User: The target is a cupin type-2 domain-containing protein: MFGNVKNEAGLLFNKGNFKLVKKILKKDEEIAKHNHEDEEIIFTVLKGKMEMFLNETEKHVLVPGDILHFDGINFINGSALEDSEVSVTLIKK

The starting antibody Fv, numbered sequentially along its heavy (H:) and light (L:) chains, is: VH: EVQLVQSGAEVKKPGSSVKVSCKASGYTFKNSVTHWVRQAPGQGLEWIGEINPFFDETKYNQKFKDRATLTVDKSTSTAYMELSSLRSEDTAVYYCARWASRSRKIRGGVWGQGTLVTVSS VL: DIQMTQSPSSVSASVGDRVTITCKASQSVGNFLAWYQQKPGKSPKLLIYKLLGRESGVPSRFSDSGSGTDFTLTISSLQPEDFATYFCQQQYRPPYTFGGGTKVEIK

Modelled complex:
Amino acid sequence: MFGNVKNEAGLLFNKGNFKLVKKILKKDEEIAKHNHEDEEIIFTVLKGKMEMFLNETEKHVLVPGDILHFDGINFINGSALEDSEVSVTLIKK
Amino acid sequence: EVQLVQSGAEVKKPGSSVKVSCKASGYTFKNSVTHWVRQAPGQGLEWIGEINPFFDETKYNQKFKDRATLTVDKSTSTAYMELSSLRSEDTAVYYCARWASRSRKIRGGVWGQGTLVTVSS
Amino acid sequence: DIQMTQSPSSVSASVGDRVTITCKASQSVGNFLAWYQQKPGKSPKLLIYKLLGRESGVPSRFSDSGSGTDFTLTISSLQPEDFATYFCQQQYRPPYTFGGGTKVEIK
Repeated sequence: MFGNVKNEAGLLFNKGNFKLVKKILKKDEEIAKHNHEDEEIIFTVLKGKMEMFLNETEKHVLVPGDILHFDGINFINGSALEDSEVSVTLIKK
Repeated sequence: EVQLVQSGAEVKKPGSSVKVSCKASGYTFKNSVTHWVRQAPGQGLEWIGEINPFFDETKYNQKFKDRATLTVDKSTSTAYMELSSLRSEDTAVYYCARWASRSRKIRGGVWGQGTLVTVSS
Repeated sequence: DIQMTQSPSSVSASVGDRVTITCKASQSVGNFLAWYQQKPGKSPKLLIYKLLGRESGVPSRFSDSGSGTDFTLTISSLQPEDFATYFCQQQYRPPYTFGGGTKVEIK
């Protein structure tokens, strides 16, 4: 098989150079402050609405179709403003 | 009320292991990072590592990487720190902590009460 | 590892005095710096995380300044309950290192 289709929550792909995690969040559920200092991060909203903060100060309200990229040295945290689904891709620098 | 409650003091012999527990209440434990820090008597603070249950990830201070193991039990909202091959210089108070963050529910940093681990023969 | 150099190691002061504590990082930590107070036999208490400001319940006499490598904590008018040891910590890059501490003592 040349491609792999997945749609469940969890660690969907874990390769040597990247990981992809899909998360399902209920309204008001939070993502605790953390970082991934050796990786570039692509954060994609698939469903719902997310309020995200970079380094506690830079606020982004993200809706489906929004894609947030940032250097993993920066801390990220946030919360679901409604029931949400997100994809987080982590790419080795 | 947000709390981190740690297991009681322990006396250990050199070469043995210790496992300290840290039970969280008043916040969503599985979505928070738990840090471990120690303080030898009369000394400064030393970061041991962290565990992120949301991503099932750990980070360790390289000094402790071969001897420290951080785990969680999400069902009981409890974090654990195990330190093996104990030496007398591992005598310290061990703390679990949550850093302050911008959170809609809970912003402040929280520290456990500390667990004294004494290593002596 | 990012080294945090804290000075002075101790200060002898009277109630009402202005106390200034400095913390220097061996490389830039941006604004990822925390200040803690610790009393004997107690766990550290967060006073200020620079990105978020003063912790809830911390009196306004505690303030901070600086960014990058040079940081200060100021107690504008020392109170009896402020005699303690103070630590800085960088939260930029692991290991998240602490300064050596500053003991504020009764003169």

Every effect on binding here, like every structure, comes from computation rather than experiment.

What happens in the first trial, with H:Lys30→Ile in CDR-H1, H:Arg102→Leu in CDR-H3 and L:Tyr96→Trp in CDR-L3?

Reply: The combination is expected to hurt. H:Ile30 cannot keep the lysine's salt bridge to target Glu29. H:Leu102 still rests against target Glu56, but loses the packing against Phe53 and the hydrogen bonds to Glu56 and Asn77. L:Trp96 meets target Phe75 as the tyrosine does, so the heavy-chain losses are the likelier cause.

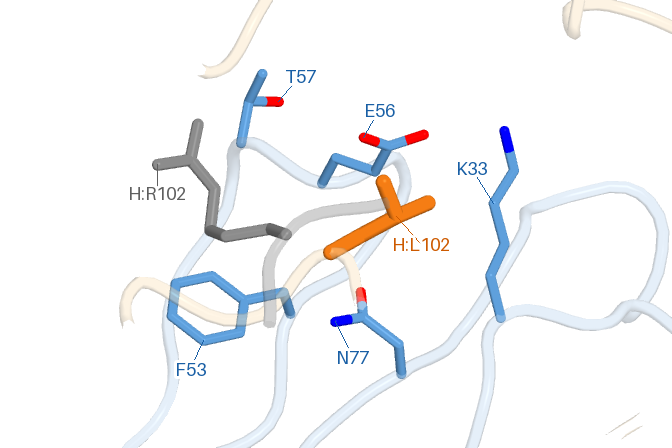
H:Arg102→Leu, with the old side chain gray, the new one orange, and target residues including Phe53, Glu56 and Asn77 blue. Each close-up shows one of several predicted models, with close polar atoms joined by dashes; the description keeps to bonds found in a majority of the models.

User: What about H:Glu57→Gln in CDR-H2?

Reply: It ranks about the same, so the starting design remains the running best. Glutamine preserves the hydrogen bond to target His36, which apparently needs no negative charge. Elsewhere, H:Lys59 gains packing against target Glu37, while H:Arg104 loses its salt bridge to Asp28.

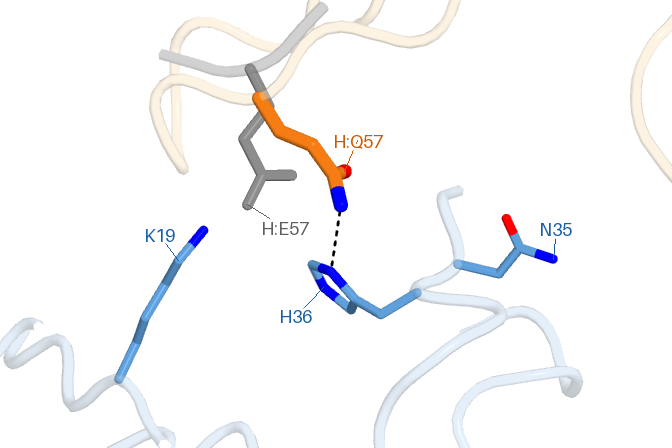
H:Glu57→Gln beside target Lys19, Asn35 and His36.

User: And L:Tyr96→Met in CDR-L3?

Reply: This is predicted to be harmless, though no gain, and is not kept. The tyrosine lies against target Phe75, whereas methionine finds no lasting contact. That aromatic pairing seems dispensable.

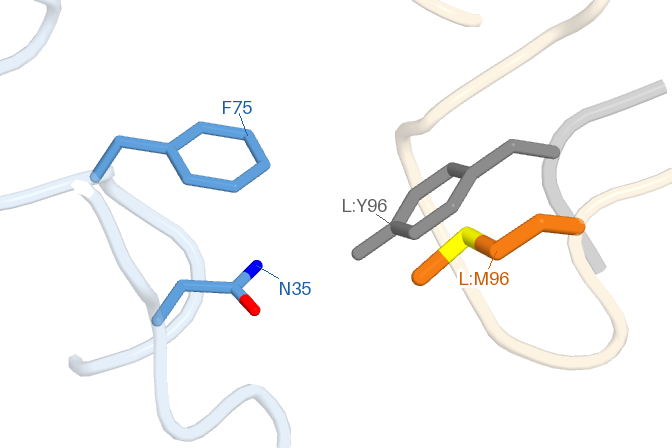
L:Tyr96→Met with target Asn35 and Phe75.

User: How does L:Leu51→Pro in CDR-L2 fare?

Reply: It ranks better and becomes the running best. Both leucine and proline sit against target Glu56, so the contacts do not explain the gain. Proline restricts the backbone and might steady the loop.

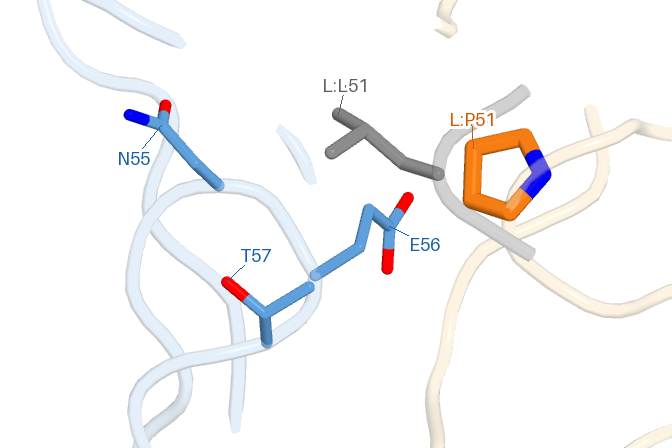
L:Leu51→Pro near target Asn55, Glu56 and Thr57.

User: What follows from H:Ser103→Val and H:Gly109→Ala in CDR-H3, with L:Glu55→Gln in CDR-L2?

Reply: The design underperforms in silico. H:Val103 touches target Glu30 but lacks the hydroxyl to hydrogen-bond with it, a plausible cost. The other substituted positions have no stable target contact before or after. Packing also disappears between H:Ser101 and target Lys33, and between L:Pro51 and target Glu56.

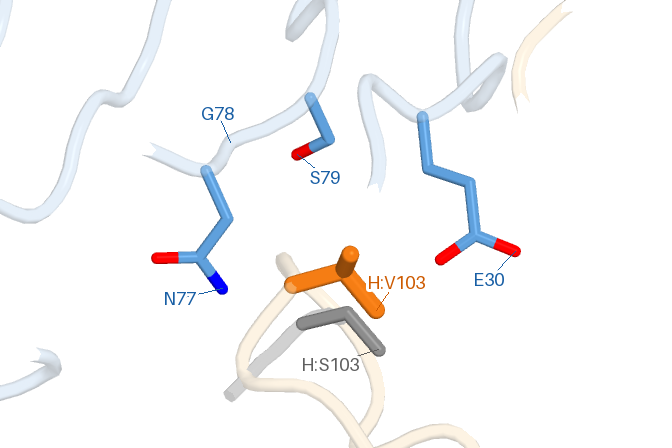
H:Ser103→Val with target Glu30, Asn77 and Ser79.

User: What if the new proline changes, with L:Pro51→Gly?

Reply: The ranking hardly moves, and proline stays. Glycine gives up the contact with target Glu56, while H:Asn31 gains packing against target Glu30 and the H:Ala100 backbone bonds to Lys33. Since flexible glycine does about as well, rigidity is a weak explanation for proline's gain. Removing leucine may be what matters.

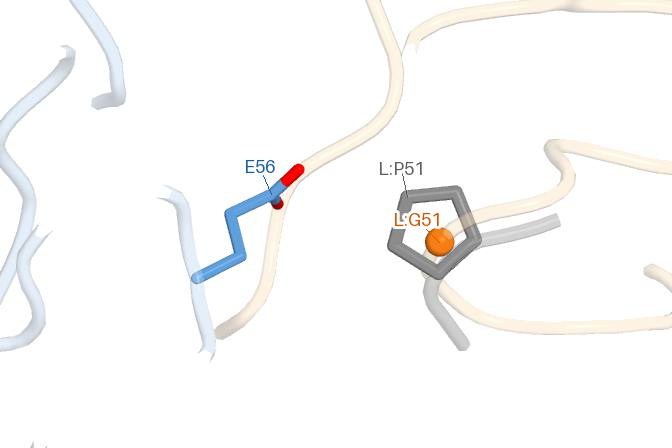
L:Pro51→Gly beside target Glu56.

User: And H:Arg102→Ala alone, in CDR-H3?

Reply: That gives a poorer predicted binder. Alanine keeps the bonds from its own backbone to target Glu56 and Asn77, and still touches Glu56. It loses the packing against Phe53 and the side-chain hydrogen bond to the Glu56 backbone, suggesting that arginine's reach and polar tip are useful here.

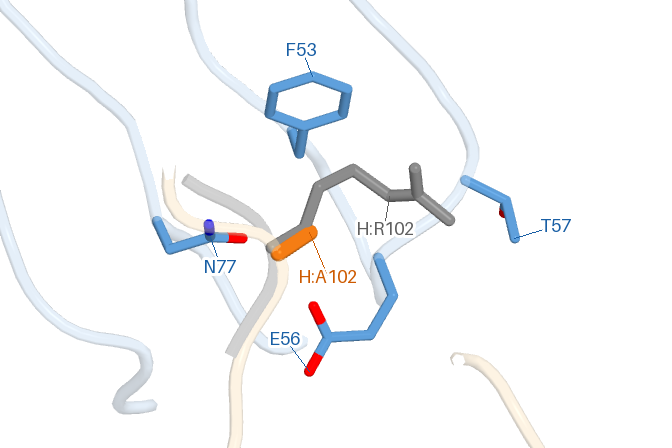
H:Arg102→Ala with target Phe53, Glu56 and Asn77.

User: How about H:Phe54→Ala in CDR-H2, H:Ile106→Lys in CDR-H3 and L:Glu55→Gln in CDR-L2?

Reply: This ranks far better, and all three substitutions join L:Pro51 in the running best. H:Phe54 presses against target Lys23 and Ile31, whereas alanine only grazes Leu11, Val21 and Lys23. Neither of the other positions contacts the target steadily, before or after.

New hydrogen bonds link H:Thr28 to target Glu29, H:Asn31 to Lys23, and the H:Phe55 backbone to Lys19. In exchange, H:Asn31 lets go of target Glu29, H:Phe55 of His34, and H:Lys59 of the Asn35 backbone. Removing the bulky ring may let neighbouring residues settle against the target's strands, although this trial isolates no single substitution.

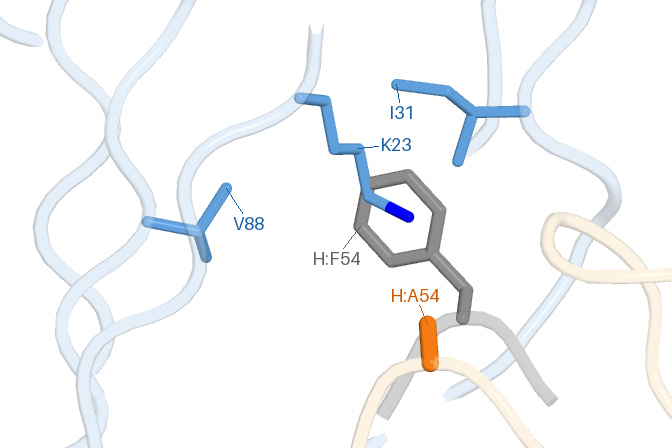
H:Phe54→Ala near target Lys23, Ile31 and Val88.

User: What comes of H:Lys59→Phe in CDR-H2, with H:Arg102→Tyr and H:Arg107→Asn in CDR-H3?

Reply: Together they are predicted to be very harmful. H:Phe59 forfeits the lysine's hydrogen bond to target Asn35 and salt bridge to Glu37. H:Tyr102 retains the packing but not the bond to the backbone of target Glu56. H:Asn107 trades a salt bridge with target Glu30 for a hydrogen bond, and H:Arg98 and H:Asn31 lose their links to that residue. Stripping positive charge from an acidic surface's partners probably contributes.

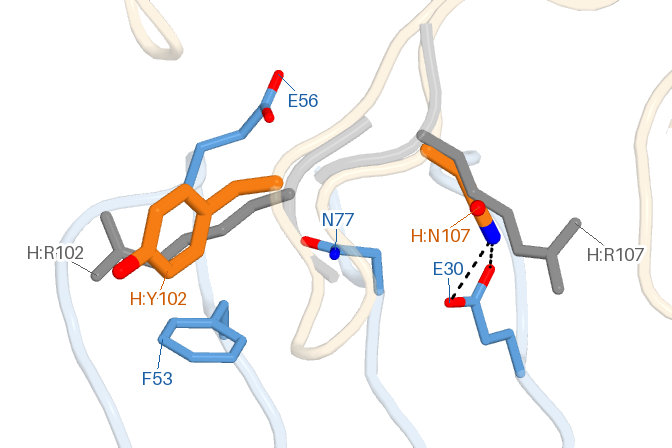
H:Arg102→Tyr and H:Arg107→Asn with target Glu30, Phe53, Glu56 and Asn77.

User: And H:Asp56→Met and H:Glu57→Thr in CDR-H2, plus L:Arg93→Ser in CDR-L3?

Reply: This trial ranks worse. In the running best, H:Glu57 forms a salt bridge with target Lys19 and a hydrogen bond with His36, despite the nearby negative charge of Glu39. The shorter threonine only brushes Lys19. H:Asp56's packing against target Leu11 and L:Arg93's against Ile73 also go, so the cost may be shared.

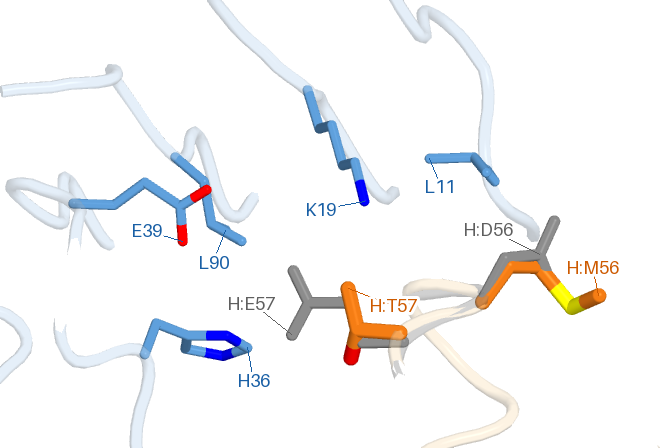
H:Glu57→Thr and H:Asp56→Met near target Leu11, Lys19, His36 and Glu39.

User: What does H:Asn31→Met do in CDR-H1?

Reply: It is expected to hurt badly. Asparagine's amide hydrogen-bonds to target Lys23 and the Glu30 backbone. Methionine keeps the backbone pairing with target Ala32 but merely leans on Lys23. Added packing of H:Phe55 against target Lys23 and His34 does not compensate, so this site appears to favor a compact side chain that both donates and accepts hydrogen bonds.

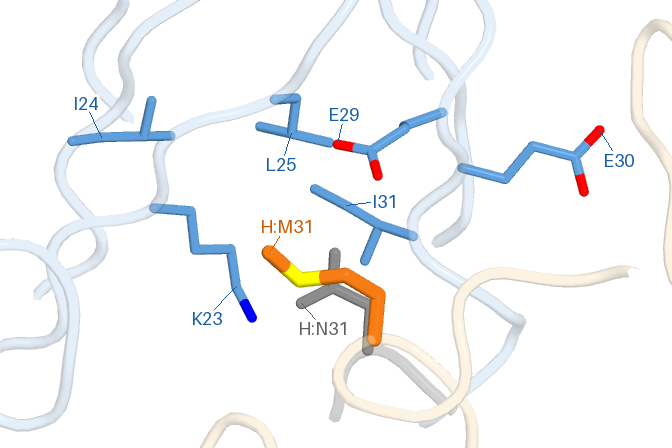
H:Asn31→Met with target Lys23, Glu29, Glu30 and Ile31.

User: What about H:Ala54→Trp in CDR-H2, L:Asn31→Asp in CDR-L1 and L:Pro51→Leu in CDR-L2?

Reply: The result is a far poorer predicted binder. H:Trp54 lies against target Lys23, Ile31 and Val88, and some earlier contacts return, but the hydrogen bonds recently gained by H:Thr28, H:Asn31 and H:Phe55 vanish. That reversal supports the idea that bulk here obstructs a better fit. However, L:Leu51, now just skimming target Asn55, undoes an earlier improvement, and L:Asp31 adds a charge without a steady contact, so tryptophan cannot take all the blame.

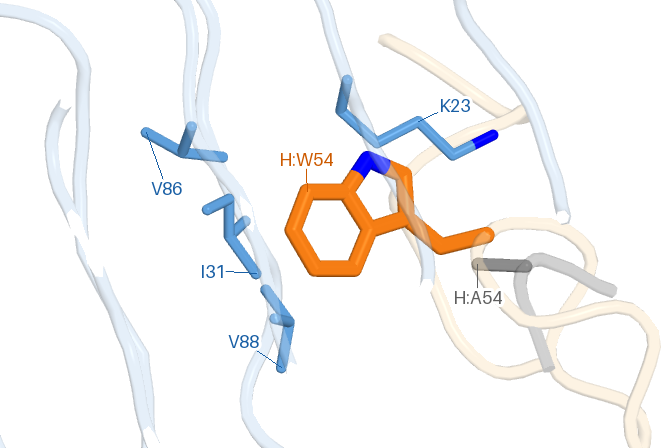
H:Ala54→Trp beside target Lys23, Ile31, Val86 and Val88.

User: How do H:Ser32→Val, H:Glu57→Asn and H:Ser103→Tyr fare, one in each heavy-chain CDR?

Reply: They rank far worse. H:Val32 makes fuller contact with target Ala32, but H:Asn57 loses the salt bridge to Lys19 and the hydrogen bond to His36. H:Tyr103 touches target Glu30 without serine's hydrogen bond, and H:Arg107's bridge there breaks. These polar losses seem to outweigh new links from H:Asn31 to target Glu29 and H:Lys105 to Asp28.

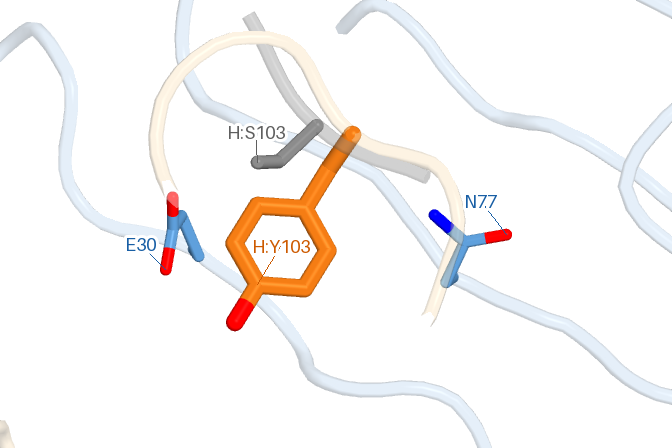
H:Ser103→Tyr with target Glu30 and Asn77.

User: And H:Arg107→Asn by itself, in CDR-H3?

Reply: It is predicted to be harmless, with no advantage, so arginine stays. The salt bridge to target Glu30 goes unreplaced, perhaps tolerably because H:Arg98 and H:Ser103 also engage that residue. The large drop in the earlier trial containing this substitution therefore more likely involves H:Lys59→Phe, H:Arg102→Tyr or the combination.

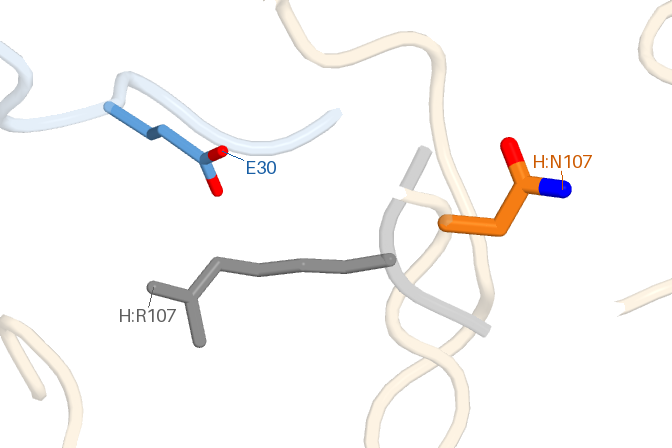
H:Arg107→Asn beside target Glu30.

User: What happens with H:Phe55→Leu in CDR-H2, H:Ser101→Ala in CDR-H3 and L:Tyr92→Ile in CDR-L3?

Reply: This design underperforms severely in silico. H:Phe55 nestles among target Val21, His36, Val88 and Leu90, and the smaller leucine loses Val88 along with the backbone bond to Lys19. H:Ala101 loosens the contact with target Lys33 and Asn77, while L:Ile92, like the tyrosine, scarcely reaches Phe75. H:Asn31 also loses its bonds to target Glu30 and Ala32, and H:Asp56 leaves Leu11, suggesting a wider shift in fit.

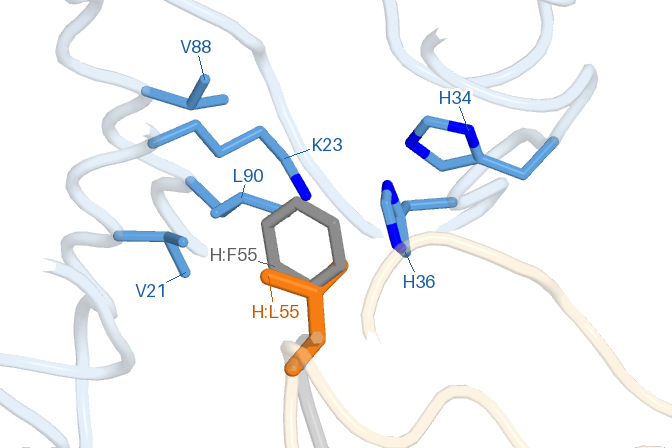
H:Phe55→Leu among target Val21, His36, Val88 and Leu90.

User: What of H:Lys59→Asp in CDR-H2, H:Arg104→Lys in CDR-H3 and L:Pro94→Thr in CDR-L3?

Reply: These are expected to hurt. H:Asp59 reverses the charge and loses target Asn35 and Glu37. H:Lys104 stays positive, yet reproduces neither arginine's salt bridge to target Asp28 nor its packing against Leu81. L:Thr94 has only a glancing contact with target Glu37, and H:Arg98 and H:Ser103 lose interactions with Glu30. Any of these could contribute.

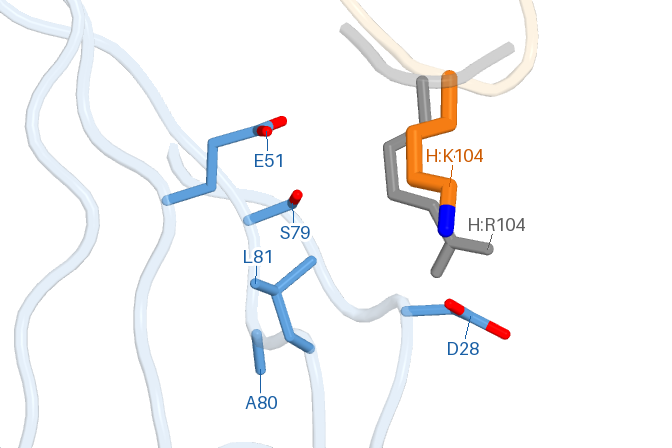
H:Arg104→Lys near target Asp28, Ser79 and Leu81.

User: And H:Ala100→Tyr in CDR-H3?

Reply: It ranks about level and is not adopted. Like alanine, tyrosine only grazes target Glu56. Nearby, H:Ser101 and H:Ser103 gain hydrogen bonds to target Glu30, H:Ser101 leaves Lys33, and H:Arg102 swaps its hydrogen bonds with Glu56 for a salt bridge. The gains and losses may cancel.

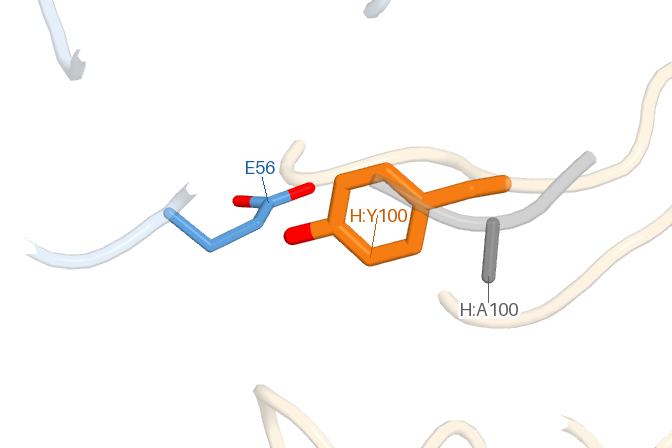
H:Ala100→Tyr beside target Glu56.

User: Which design is best overall?

Reply: The one carrying L:Leu51→Pro, H:Phe54→Ala, H:Ile106→Lys and L:Glu55→Gln. It ranks far better than the start, and its interface is predicted with confidence.

Its sequence is: VH: EVQLVQSGAEVKKPGSSVKVSCKASGYTFKNSVTHWVRQAPGQGLEWIGEINPAFDETKYNQKFKDRATLTVDKSTSTAYMELSSLRSEDTAVYYCARWASRSRKKRGGVWGQGTLVTVSS VL: DIQMTQSPSSVSASVGDRVTITCKASQSVGNFLAWYQQKPGKSPKLLIYKPLGRQSGVPSRFSDSGSGTDFTLTISSLQPEDFATYFCQQQYRPPYTFGGGTKVEIK

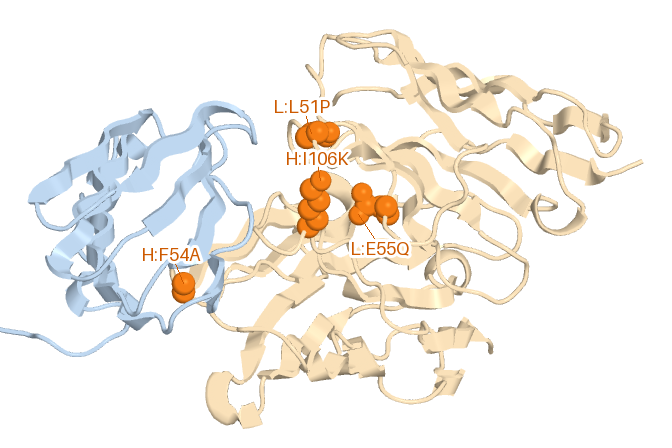
The whole final complex, with the target pale blue, the binder pale orange and side chains that differ from the start as orange spheres.

User: What does this target want from a binder?

Reply: The predictions favor an interface led by the heavy chain. Single substitutions give the clearest support to an amide at H:Asn31, bonding to target Lys23 and the Glu30 backbone, and a long hydrogen-bond donor at H:Arg102, reaching target Phe53 and Glu56.

Combined trials suggest, less directly, a small residue at H:Ala54 beside an aromatic H:Phe55, which covers the hydrophobic patch of target Val21, Val88 and Leu90. They also favor matched polar partners: acidic H:Glu57 for target Lys19, basic H:Lys59 and H:Arg104 for Glu37 and Asp28, and the small hydroxyl of H:Ser103 for Glu30. In the light chain, L:Pro51 or L:Gly51 is preferable to leucine.

H:Ala100, H:Arg107 and L:Tyr96 each tolerate the substitution tried alone. The predictions argue against a large ring in place of H:Ala54 and against trading the key hydrogen bonds and salt bridges for hydrophobic bulk, even when that bulk adds packing.